# Fitting an antibody to a bacterial DUF4019 protein

The surface this antibody Fv covers combines a helical patch, the face of several strands and a proline-containing loop on a bacterial DUF4019 domain-containing protein. All structures and binding outcomes here are computer predictions, not measurements.

Target: MNEHDGQVDEARAAAEAWLAWVDRGDAHEAWRRASELFRRMVSEEKWRESLERAQLPVGRAVSRTFRSGTYTTELPGAPDGEYVVLEYATTFERKRNGVETVTMQREADGEWRLSGYYIR

Starting antibody: VH: QVQLVESGGGSVQPGRSLRLSCEASGFTSRYSITHWVRQPPGKGLEWVSSIFDIYDRKAYADSVKGRFTISRDNARNSLYLQMNSLRLEDTAFYYCAKDAYRKTRRRSVSSYWGQGTLVTVSS VL: QSVLTQPPSASGTPGQRVTISCSGSSSNFEDYLIYWYQQLPGTAPKLLIYRNDNRPSGVPDRFSGSRSGTSASLAISGLRSEDEADYYCAAYLFIFTGEYVFGTGTKVTVL

Predicted structure:
């Protein structure tokens, strides 16, 4: 039993709810539901452009398998806080062995919100 | 005990390729970011590329996109920079640098740098 | 292009206080966490300050960092001849992407 399994489970649930907005193509709701830090650093317009650029070569996500979640308070380049880095094995329409990395940040209200999303 | 050692620098003509290596030892943090940073002789520092250790997120300066590729080999604790289509303006000392937390008595960030390796691009 | 601007030079006599500024575009600068590096002649840079005002272990307390919403500053108190070096501010541009920037650099001369 890992000390932080509860935080990882909560962050994973929030991440998968957030990913559902991305999967539906609702970039606006995905951005609005991101952390305050993410929204301050990345405008909605920049988010749309970046998401489109990331998705164009790979297409829609077809299936997604949770691989790992790691709780940390030590993430270089980030402000002090609580984070969970989640990795998924994701099959995309044009890439069978893709990986999605979702970084969740715990905000002052205790909720986990999106602070990073990356497809590789 | 923590050490970074660069290698692979040299002199080449424009349009040629070089591969830089950076061997790391003594690191224990899994949440580090490793950078390539260059410095033309007598000039300032310029960030070139980065990779997160925890996942394979890579970033590149606009001046090198499409020409340079960062990669890592976790089994060897090594970082690489493949430099293709080299130009005169790529002439610089190239450093690898690693930002990492120390998890001792207090949270502290440390930045570890190698000695640098010189790349000269000239006809 | 660099988004972090520093004065090209600063100077002082031994014992004086020297302050180096670092400023950027107003859009995201308030959210940047500023790092400061010292580069002695012929050597690799050394981290002096991380995340605005924290000193790594082993850095003397005569080096201090501070910031406002529009700028960041490195102060060197009790200036010594070994402080003659180039100084750079730096920041991550986007959290978790790894994109990074150095400031334009400041040469500190000890008179």
């Amino acid at each position: 039993m890992n000390e932080h399994d509860g935080q990882v489970d909560e962050a994973r649930a929030a991440a998968e709810a957030w990913l559902a907005w991305v999967d539906r193509g609702d970039a606006h709701e995905a951005w609005r539901r991101a952390s305050e830090l993410f929204r301050r650093m990345v405008s909605e317009e920049k988010w749309r452009e970046s998401l489109e650029r990331a998705q164009l070569p790979v297409g829609r996500a077809v299936s997604r398998t949770f691989r790992s979640g790691t709780y940390t308070t030590e993430l270089p380049g980030a402000p002090d806080g609580e984070y969970v880095v989640l990795e998924y094995a994701t099959t995309f329409e044009r890439k069978r062995n893709g990986v999605e990395t979702v970084t969740m940040q715990r905000e002052a209200d205790g909720e986990w919100r999106l602070s990073g999303y990356y497809i590789r | 005990q923590v050490q970074l050692v660069e290698s692979g620098g040299g002199s080449v003509q424009p349009g040629r390729s070089l591969r830089l290596s950076c061997e790391a030892s003594g690191f224990t943090s899994r949440y580090s970011i490793t950078h390539w940073v260059r410095q033309p002789p007598g000039k300032g520092l310029e960030w070139v590329s980065s990779i997160f250790d925890i996942y394979d997120r890579k970033a590149y300066a606009d001046s090198v996109k499409g020409r340079f590729t960062i990669s890592r080999d976790n089994a060897r604790n090594s970082l690489y920079l493949q430099m293709n289509s080299l130009r005169l303006e790529d002439t610089a000392f190239y450093y690898c640098a690693k930002d990492a937390y120390r998890k001792t008595r207090r949270r502290s960030v440390s930045s570890y740098w190698g000695q640098g390796t010189l790349v000269t691009v000239s006809s | 292009q660099s988004v972090l601007t520093q004065p090209p030079s600063a100077s002082g006599t031994p014992g004086q206080r020297v302050t180096i500024s670092c400023s950027g575009s107003s859009s995201n600068f308030e959210d940047y966490l500023i790092y400061w590096y010292q580069q002695l002649p012929g050597t690799a840079p050394k981290l002096l300050i991380y995340r605005n005002d924290n000193r790594p272990s082993g850095v003397p307390d005569r080096f201090s960092g501070s910031r406002s919403g529009t700028s960041a500053s490195l102060a060197i108190s009790g200036l010594r001849s070994e402080d003659e070096a180039d100084y750079y501010c730096a920041a991550y541009l986007f959290i978790f992407t790894g994109e990074y920037v150095f400031g334009t650099g400041t040469k500190v001369t000890v008179l």

Numbering is sequential along each chain. Antibody residues are marked VH or VL; unmarked residues are the target's.

## VH Asp56Pro + VH Arg57Leu + VL Leu93Val + VL Phe96Glu

VH Asp56 meets Arg120, VH Arg57 meets Tyr118, VL Leu93 grazes Met41, and VL Phe96 nestles among Leu75, Ala78, Tyr83, Thr103 and Ser115. How does replacing them compare with the start?

Predicted binding is reduced, and no reliable pose emerges. Putting glutamate in a largely nonpolar pocket is one plausible cost.

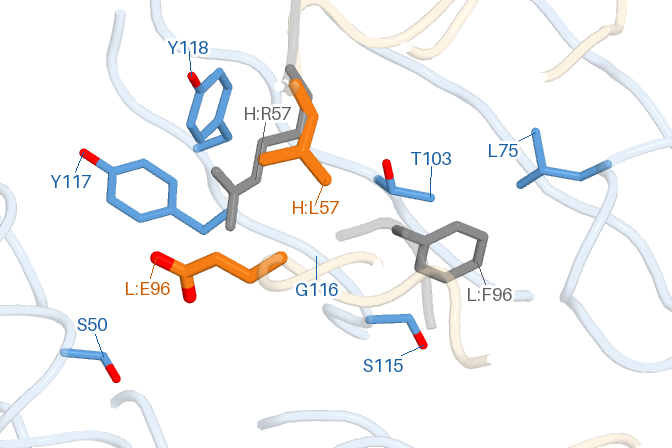
VL Phe96Glu and VH Arg57Leu overlaid on the earlier pose near Leu75 and Tyr118, with old side chains gray, new ones orange and target residues blue. Only one of the repeated predictions is pictured each time, with dashes for its possible hydrogen bonds; some don't hold up in repeat predictions, and the text doesn't count them.

## VH Tyr55Asn + VH Arg57Phe + VH Asp99Glu + VL Glu30Gln

VH Tyr55 lies against Val85 and Thr101, and VH Arg57 against Tyr118; VH Asp99 and VL Glu30 only brush Pro76 and Arg40. What follows?

The modelled interface deteriorates, leaving the antibody's placement uncertain. Asparagine may be too small to cover the strands.

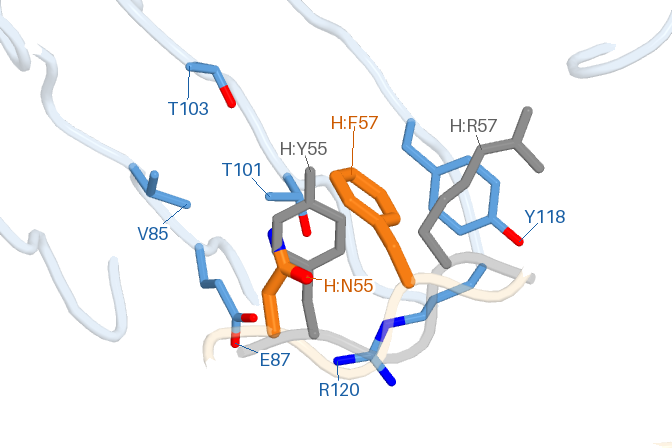
VH Tyr55Asn and VH Arg57Phe near Val85, Thr101 and Tyr118.

## VH Tyr31Gln + VL Asp31Phe

VH Tyr31 touches Thr70 and Thr72, while VL Asp31 touches Met41 and forms a salt bridge with Arg40. What does moving the aromatic ring between chains do?

The mutant is predicted to be tolerated, without gain, so the start stays. VH Gln31 loses steady contact while VL Phe31 covers Leu37 and Arg40, perhaps offsetting the losses.

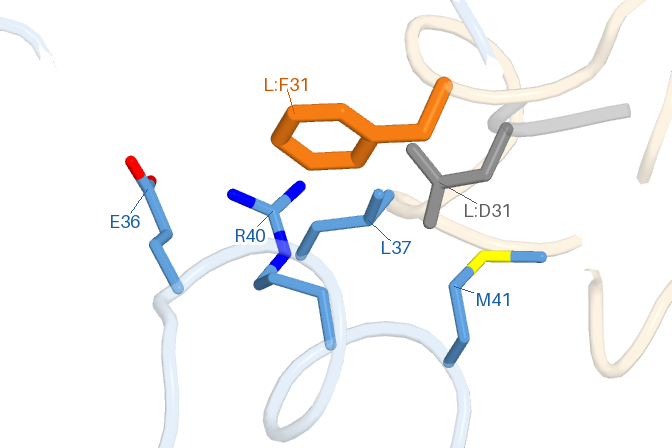
VL Asp31Phe beside Leu37, Arg40 and Met41.

## VH Asp56Gly + VL Phe94Gly

VH Asp56 rests on Arg120, and VL Phe94 skims Met41, Val42 and Lys46. What happens without these side chains?

Predicted binding is improved, making this the best design so far. The glycines just graze Arg120 and Met41, and VH Arg107 loses its salt bridge to Asp80. The contacts do not explain the gain; the loops may settle more easily.

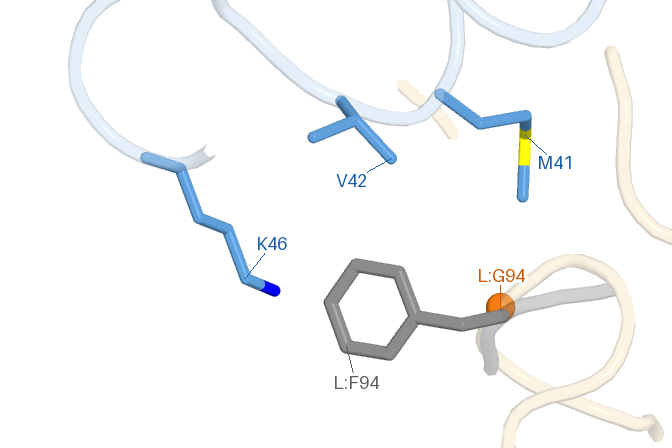
VL Phe94Gly near Met41, Val42 and Lys46.

## VH Tyr31Thr + VH Ile54Lys + VH Tyr55Arg + VH Asp99Glu

VH Tyr31 now hydrogen-bonds to Thr70, and VH Tyr55 to Thr103 and Arg120. VH Ile54 lightly touches Glu87 and Arg120, and VH Asp99 brushes Pro76. How does a more charged set fare?

It is computed to be strongly unfavorable, with no dependable pose. Losing two interface rings probably outweighs any attraction to Glu87.

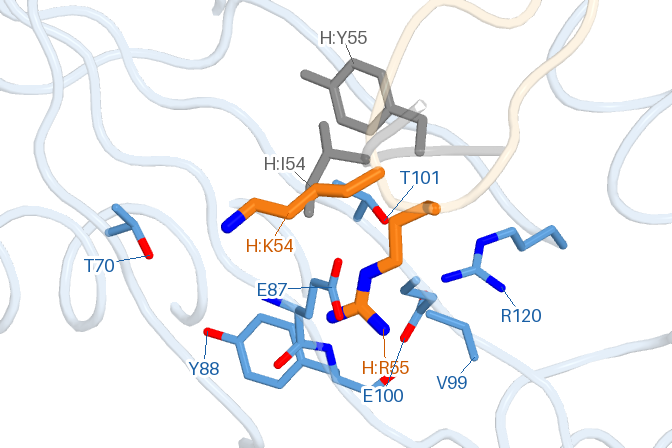
VH Tyr55Arg and VH Ile54Lys overlaid on the earlier pose near Glu87, Thr101 and Arg120.

## VH Ile33Val + VH Ile54Arg + VH Thr104Ser + VL Asp31Tyr

VH Ile33 sits on Pro76, VH Ile54 skims Glu87 and Arg120, VH Thr104 has no stable partner, and VL Asp31 pairs with Arg40. What do these changes bring?

They are predicted to boost binding greatly, and all are kept. VH Val33 retains Pro76, while VH Arg54 and VH Ser104 make no steady contact. VL Tyr31 covers Leu37 and Arg40 and hydrogen-bonds to the latter. That blend of packing and polarity may help, though its share is not isolated.

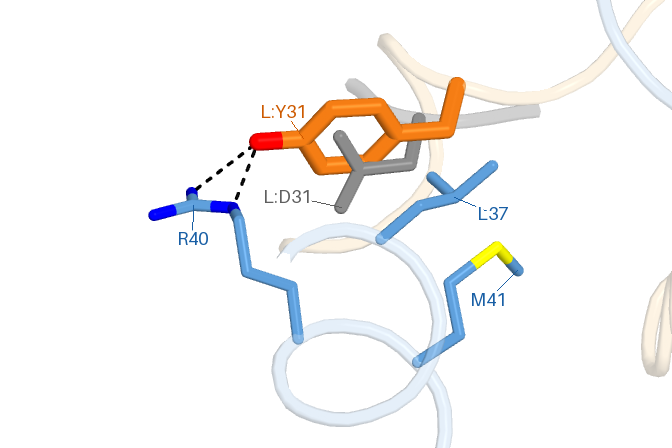
VL Asp31Tyr beside Leu37, Arg40 and Met41.

## VH Phe52Leu + VH Gly56Asp + VL Tyr31Met + VL Tyr32Val

VH Phe52 contacts Pro76, VH Gly56's backbone bonds to Tyr118, VL Tyr31 covers Leu37 and Arg40, and VL Tyr32 meets Met41. Does exchanging them matter?

Predicted binding is essentially unchanged, and the mutant is not adopted. VH Leu52 and VL Val32 disengage, but VH Asp56 reaches Arg120 and VL Met31 lies along Arg40 and Met41, possibly compensating.

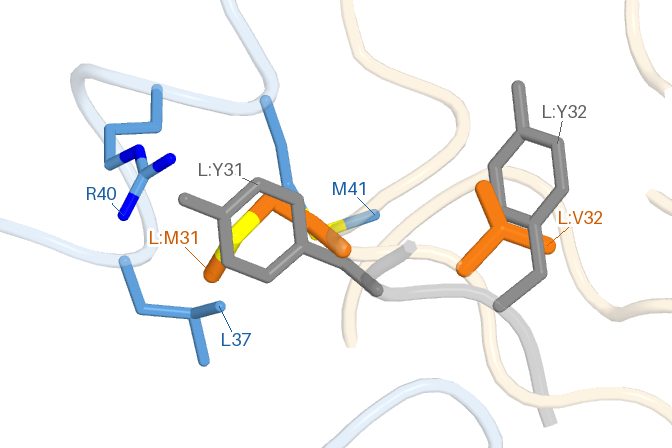
VL Tyr31Met and VL Tyr32Val near Leu37, Arg40 and Met41.

## VL Tyr32Asp + VL Phe96Trp

VL Tyr32 leans on Met41, and VL Phe96 now meets Leu37, Phe38 and Ser115. How do an acid and a larger ring fare?

The pair is predicted to be highly damaging, and docking becomes uncertain. Aspartate may suit methionine poorly, or tryptophan may crowd the site.

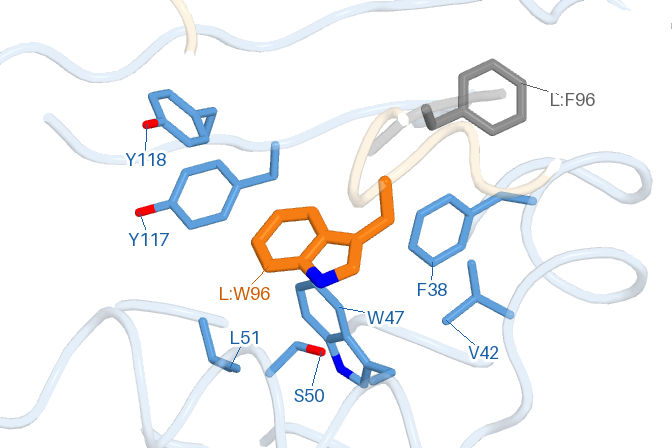
VL Phe96Trp near Phe38, Val42 and Tyr118.

## VL Tyr32Phe

VL Tyr32 contacts Met41 in CDR-L1. What does deleting only its hydroxyl do?

The modelled interface improves, giving a new best design so far. VL Phe32 still contacts Met41, and VL Ile95 gains Leu75 while losing Met41. A fully nonpolar ring may suit methionine better, although nearby contacts also shift.

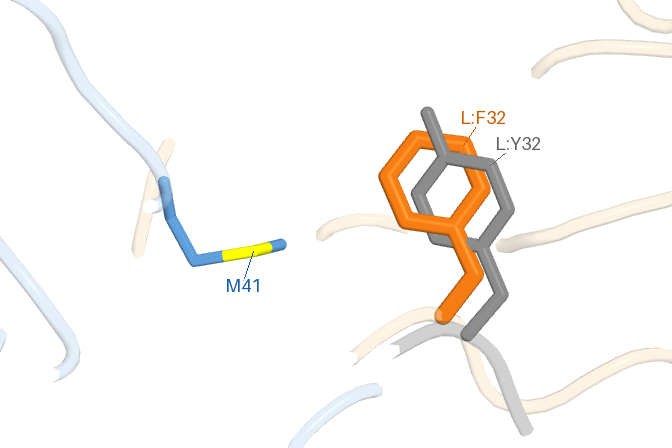
VL Tyr32Phe beside Met41.

## VH Tyr55Trp + VH Arg57Ile + VH Arg106Ser + VL Phe96Gln

VH Tyr55 spans Val85, Glu87 and Thr101, VH Arg57 meets Tyr118, and VH Arg106 pairs with Asp80. VL Phe96 contacts Leu37, Phe38, Met41 and Ala78. How do the replacements compare?

They are predicted to diminish binding. VH Trp55 and VH Ile57 reach further, and VL Gln96 adds hydrogen bonds to Ser115 and Tyr118. These apparently cannot repay the lost salt bridge and aromatic packing.

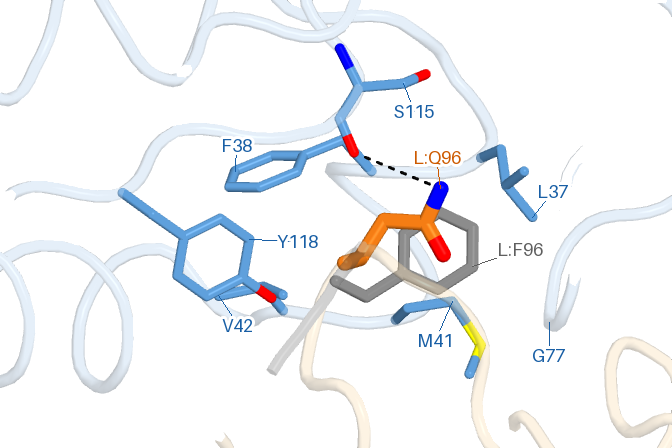
VL Phe96Gln among Leu37, Phe38, Met41, Ser115 and Tyr118.

## VH Tyr31Lys + VH Arg57Thr + VH Arg102Gly + VL Phe96Tyr

VH Tyr31 rests on Pro76, VH Arg57 on Tyr118 and VL Phe96 on the helical patch; VH Arg102 has no steady partner. What results?

Predicted binding is sharply reduced. VH Thr57 keeps Tyr118, but VH Lys31 disengages and VL Tyr96 moves to Leu75, Val85 and Thr101. Its hydroxyl may be unwelcome at the nonpolar patch.

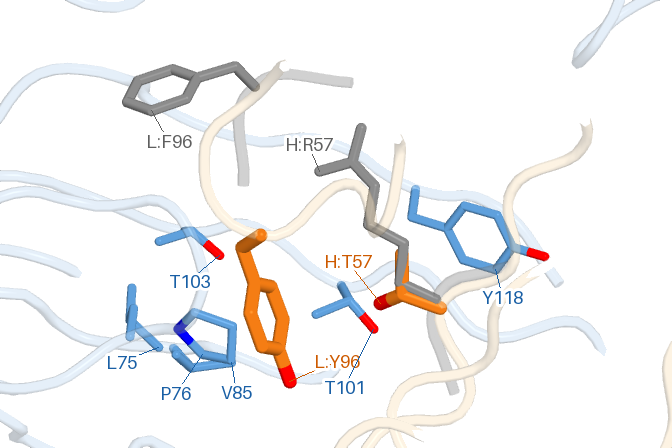
VL Phe96Tyr and VH Arg57Thr near Leu75, Val85 and Tyr118, with the old binder overlaid on the new pose.

## VH Tyr55Lys + VL Arg51Leu

VH Tyr55 covers the strands, while VL Arg51 pairs with Asp80 and bonds to Ala78's backbone. Can lysine and leucine stand in?

The modelled interface deteriorates severely, with no trustworthy pose. Lysine lacks a flat ring and leucine cannot make those polar bonds; either could be responsible.

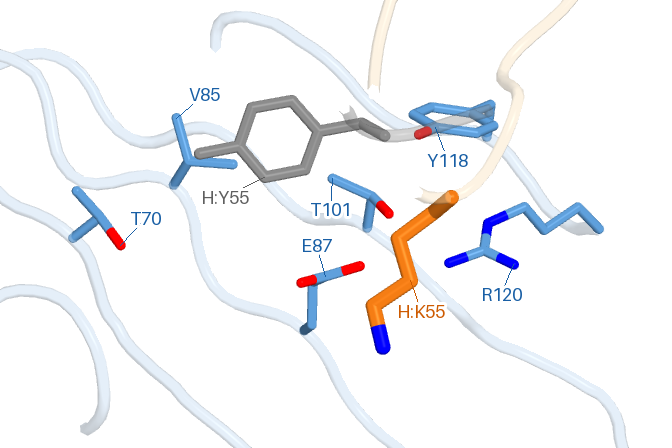
VH Tyr55Lys overlaid on the earlier pose near Val85, Glu87 and Thr101.

## VH Arg57His + VH Arg102Tyr

VH Arg57 lies against Tyr118, whereas VH Arg102 holds no lasting contact. What do rings offer here?

The pair is computed to be unfavorable. VH His57 touches Thr101 and Tyr118, and VH Tyr102 remains unengaged. The contacts give no clear reason, though arginine's long, charged side chain may suit Tyr118's ring better.

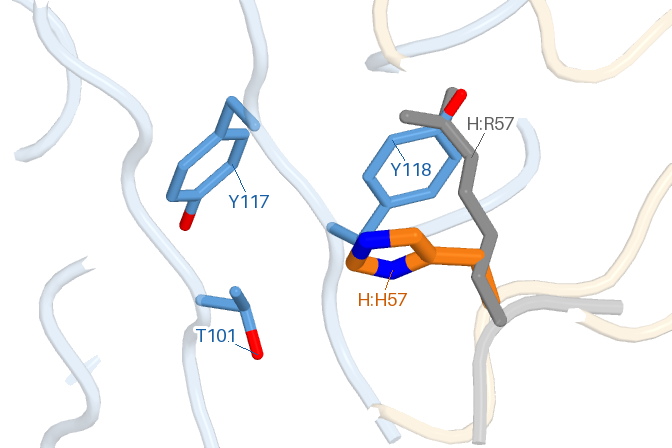
VH Arg57His near Thr101 and Tyr118.

## VH Arg105Ser + VL Thr97Phe

VH Arg105 grazes Glu74, and VL Thr97 grazes Val42 and Lys46. What comes of altering these peripheral positions?

Predicted binding is greatly reduced. VH Ser105 has no steady contact, VL Phe97 makes a backbone hydrogen bond with Pro76, and VH Tyr31 leaves that proline. The switch of partners suggests a less favorable seating.

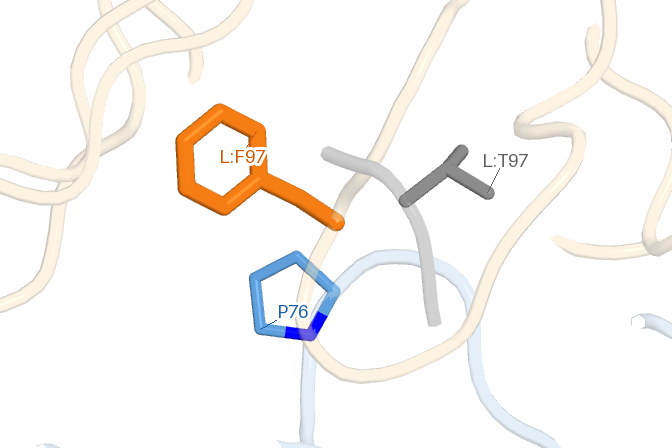
VL Thr97Phe near Pro76, with the old binder overlaid on the new pose.

## VH Tyr55Trp + VH Arg57Ile + VL Asn28Lys + VL Ile95Phe

VH Tyr55 and VH Arg57 lie on the strands, and VL Asn28 bonds to Met41's backbone. VL Ile95 fits among Leu75, Ala78, Tyr83, Thr103 and Ser115. How does this bulkier set do?

It is predicted to diminish binding substantially. The first three positions keep their partners, but VL Phe95 gives up Ala78, Tyr83 and Ser115 while gaining backbone bonds to Gly77 and Tyr118. Its ring may fit the pocket poorly.

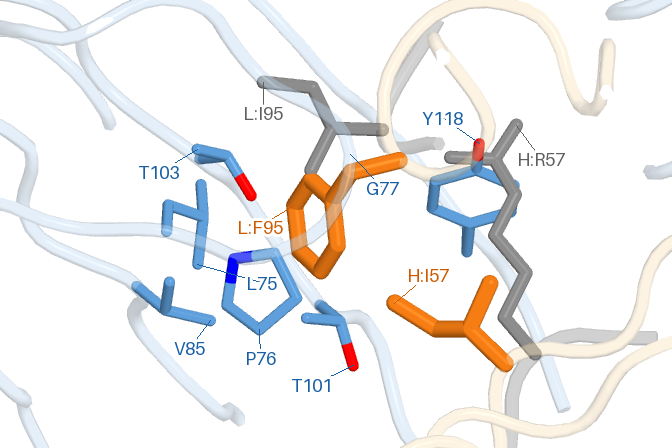
VL Ile95Phe and VH Arg57Ile near Leu75, Gly77, Thr103 and Tyr118.

## VL Arg51Thr + VL Gly94Leu

VL Arg51 holds Ala78 and Asp80, while VL Gly94 skirts Pro76 and Gly77. What does shortening one and enlarging the other do?

The mutant is computed to be very unfavorable. VL Thr51 disengages, VL Leu94 meets Pro76, and VL Ile95 loses Tyr83 and Thr103. Both the missing salt bridge and a displaced CDR-L3 could contribute.

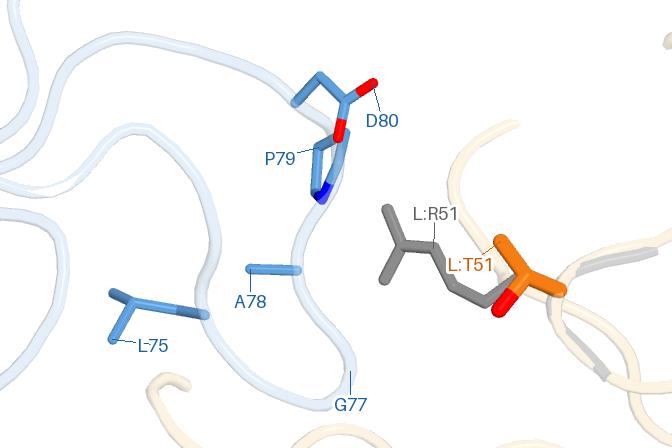
VL Arg51Thr near Ala78, Pro79 and Asp80.

## What the target asks of a binder

The overall best carries VH Ile33Val + VH Ile54Arg + VH Asp56Gly + VH Thr104Ser + VL Asp31Tyr + VL Tyr32Phe + VL Phe94Gly. Its modelled interface is confident, and predicted binding is greatly improved over the start.

Final antibody: VH: QVQLVESGGGSVQPGRSLRLSCEASGFTSRYSVTHWVRQPPGKGLEWVSSIFDRYGRKAYADSVKGRFTISRDNARNSLYLQMNSLRLEDTAFYYCAKDAYRKSRRRSVSSYWGQGTLVTVSS VL: QSVLTQPPSASGTPGQRVTISCSGSSSNFEYFLIYWYQQLPGTAPKLLIYRNDNRPSGVPDRFSGSRSGTSASLAISGLRSEDEADYYCAAYLGIFTGEYVFGTGTKVTVL

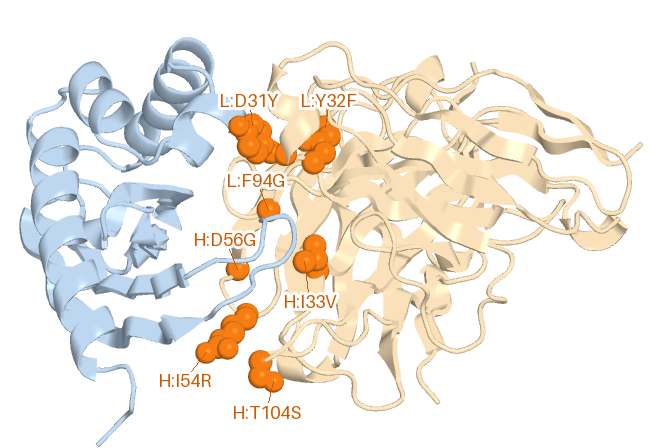
The final complex, with the target pale blue, the binder pale orange and changed side chains as orange spheres.

The predictions favor aromatic cover for the helical patch around Leu37, Phe38, Arg40 and Met41, supplied by VL Tyr31, VL Phe32 and VL Phe96. They favor VL Ile95 in the pocket by Leu75 and Tyr83, with a small neighbor at VL 94. On the strands they favor VH Tyr55 over Val85 and Thr101, and VH Arg57 against Tyr118. In the loop, VH rings surround Pro76, while VL Arg51 and VH Arg106 pair with Asp80.

Only VL Tyr32Phe is tested alone, so the other preferences are inferred. They argue against replacing VL Phe96, VH Tyr55, VH Arg57 or VL Arg51, placing an acid at VL 32, or putting bulky rings at VL 95 or VL 97.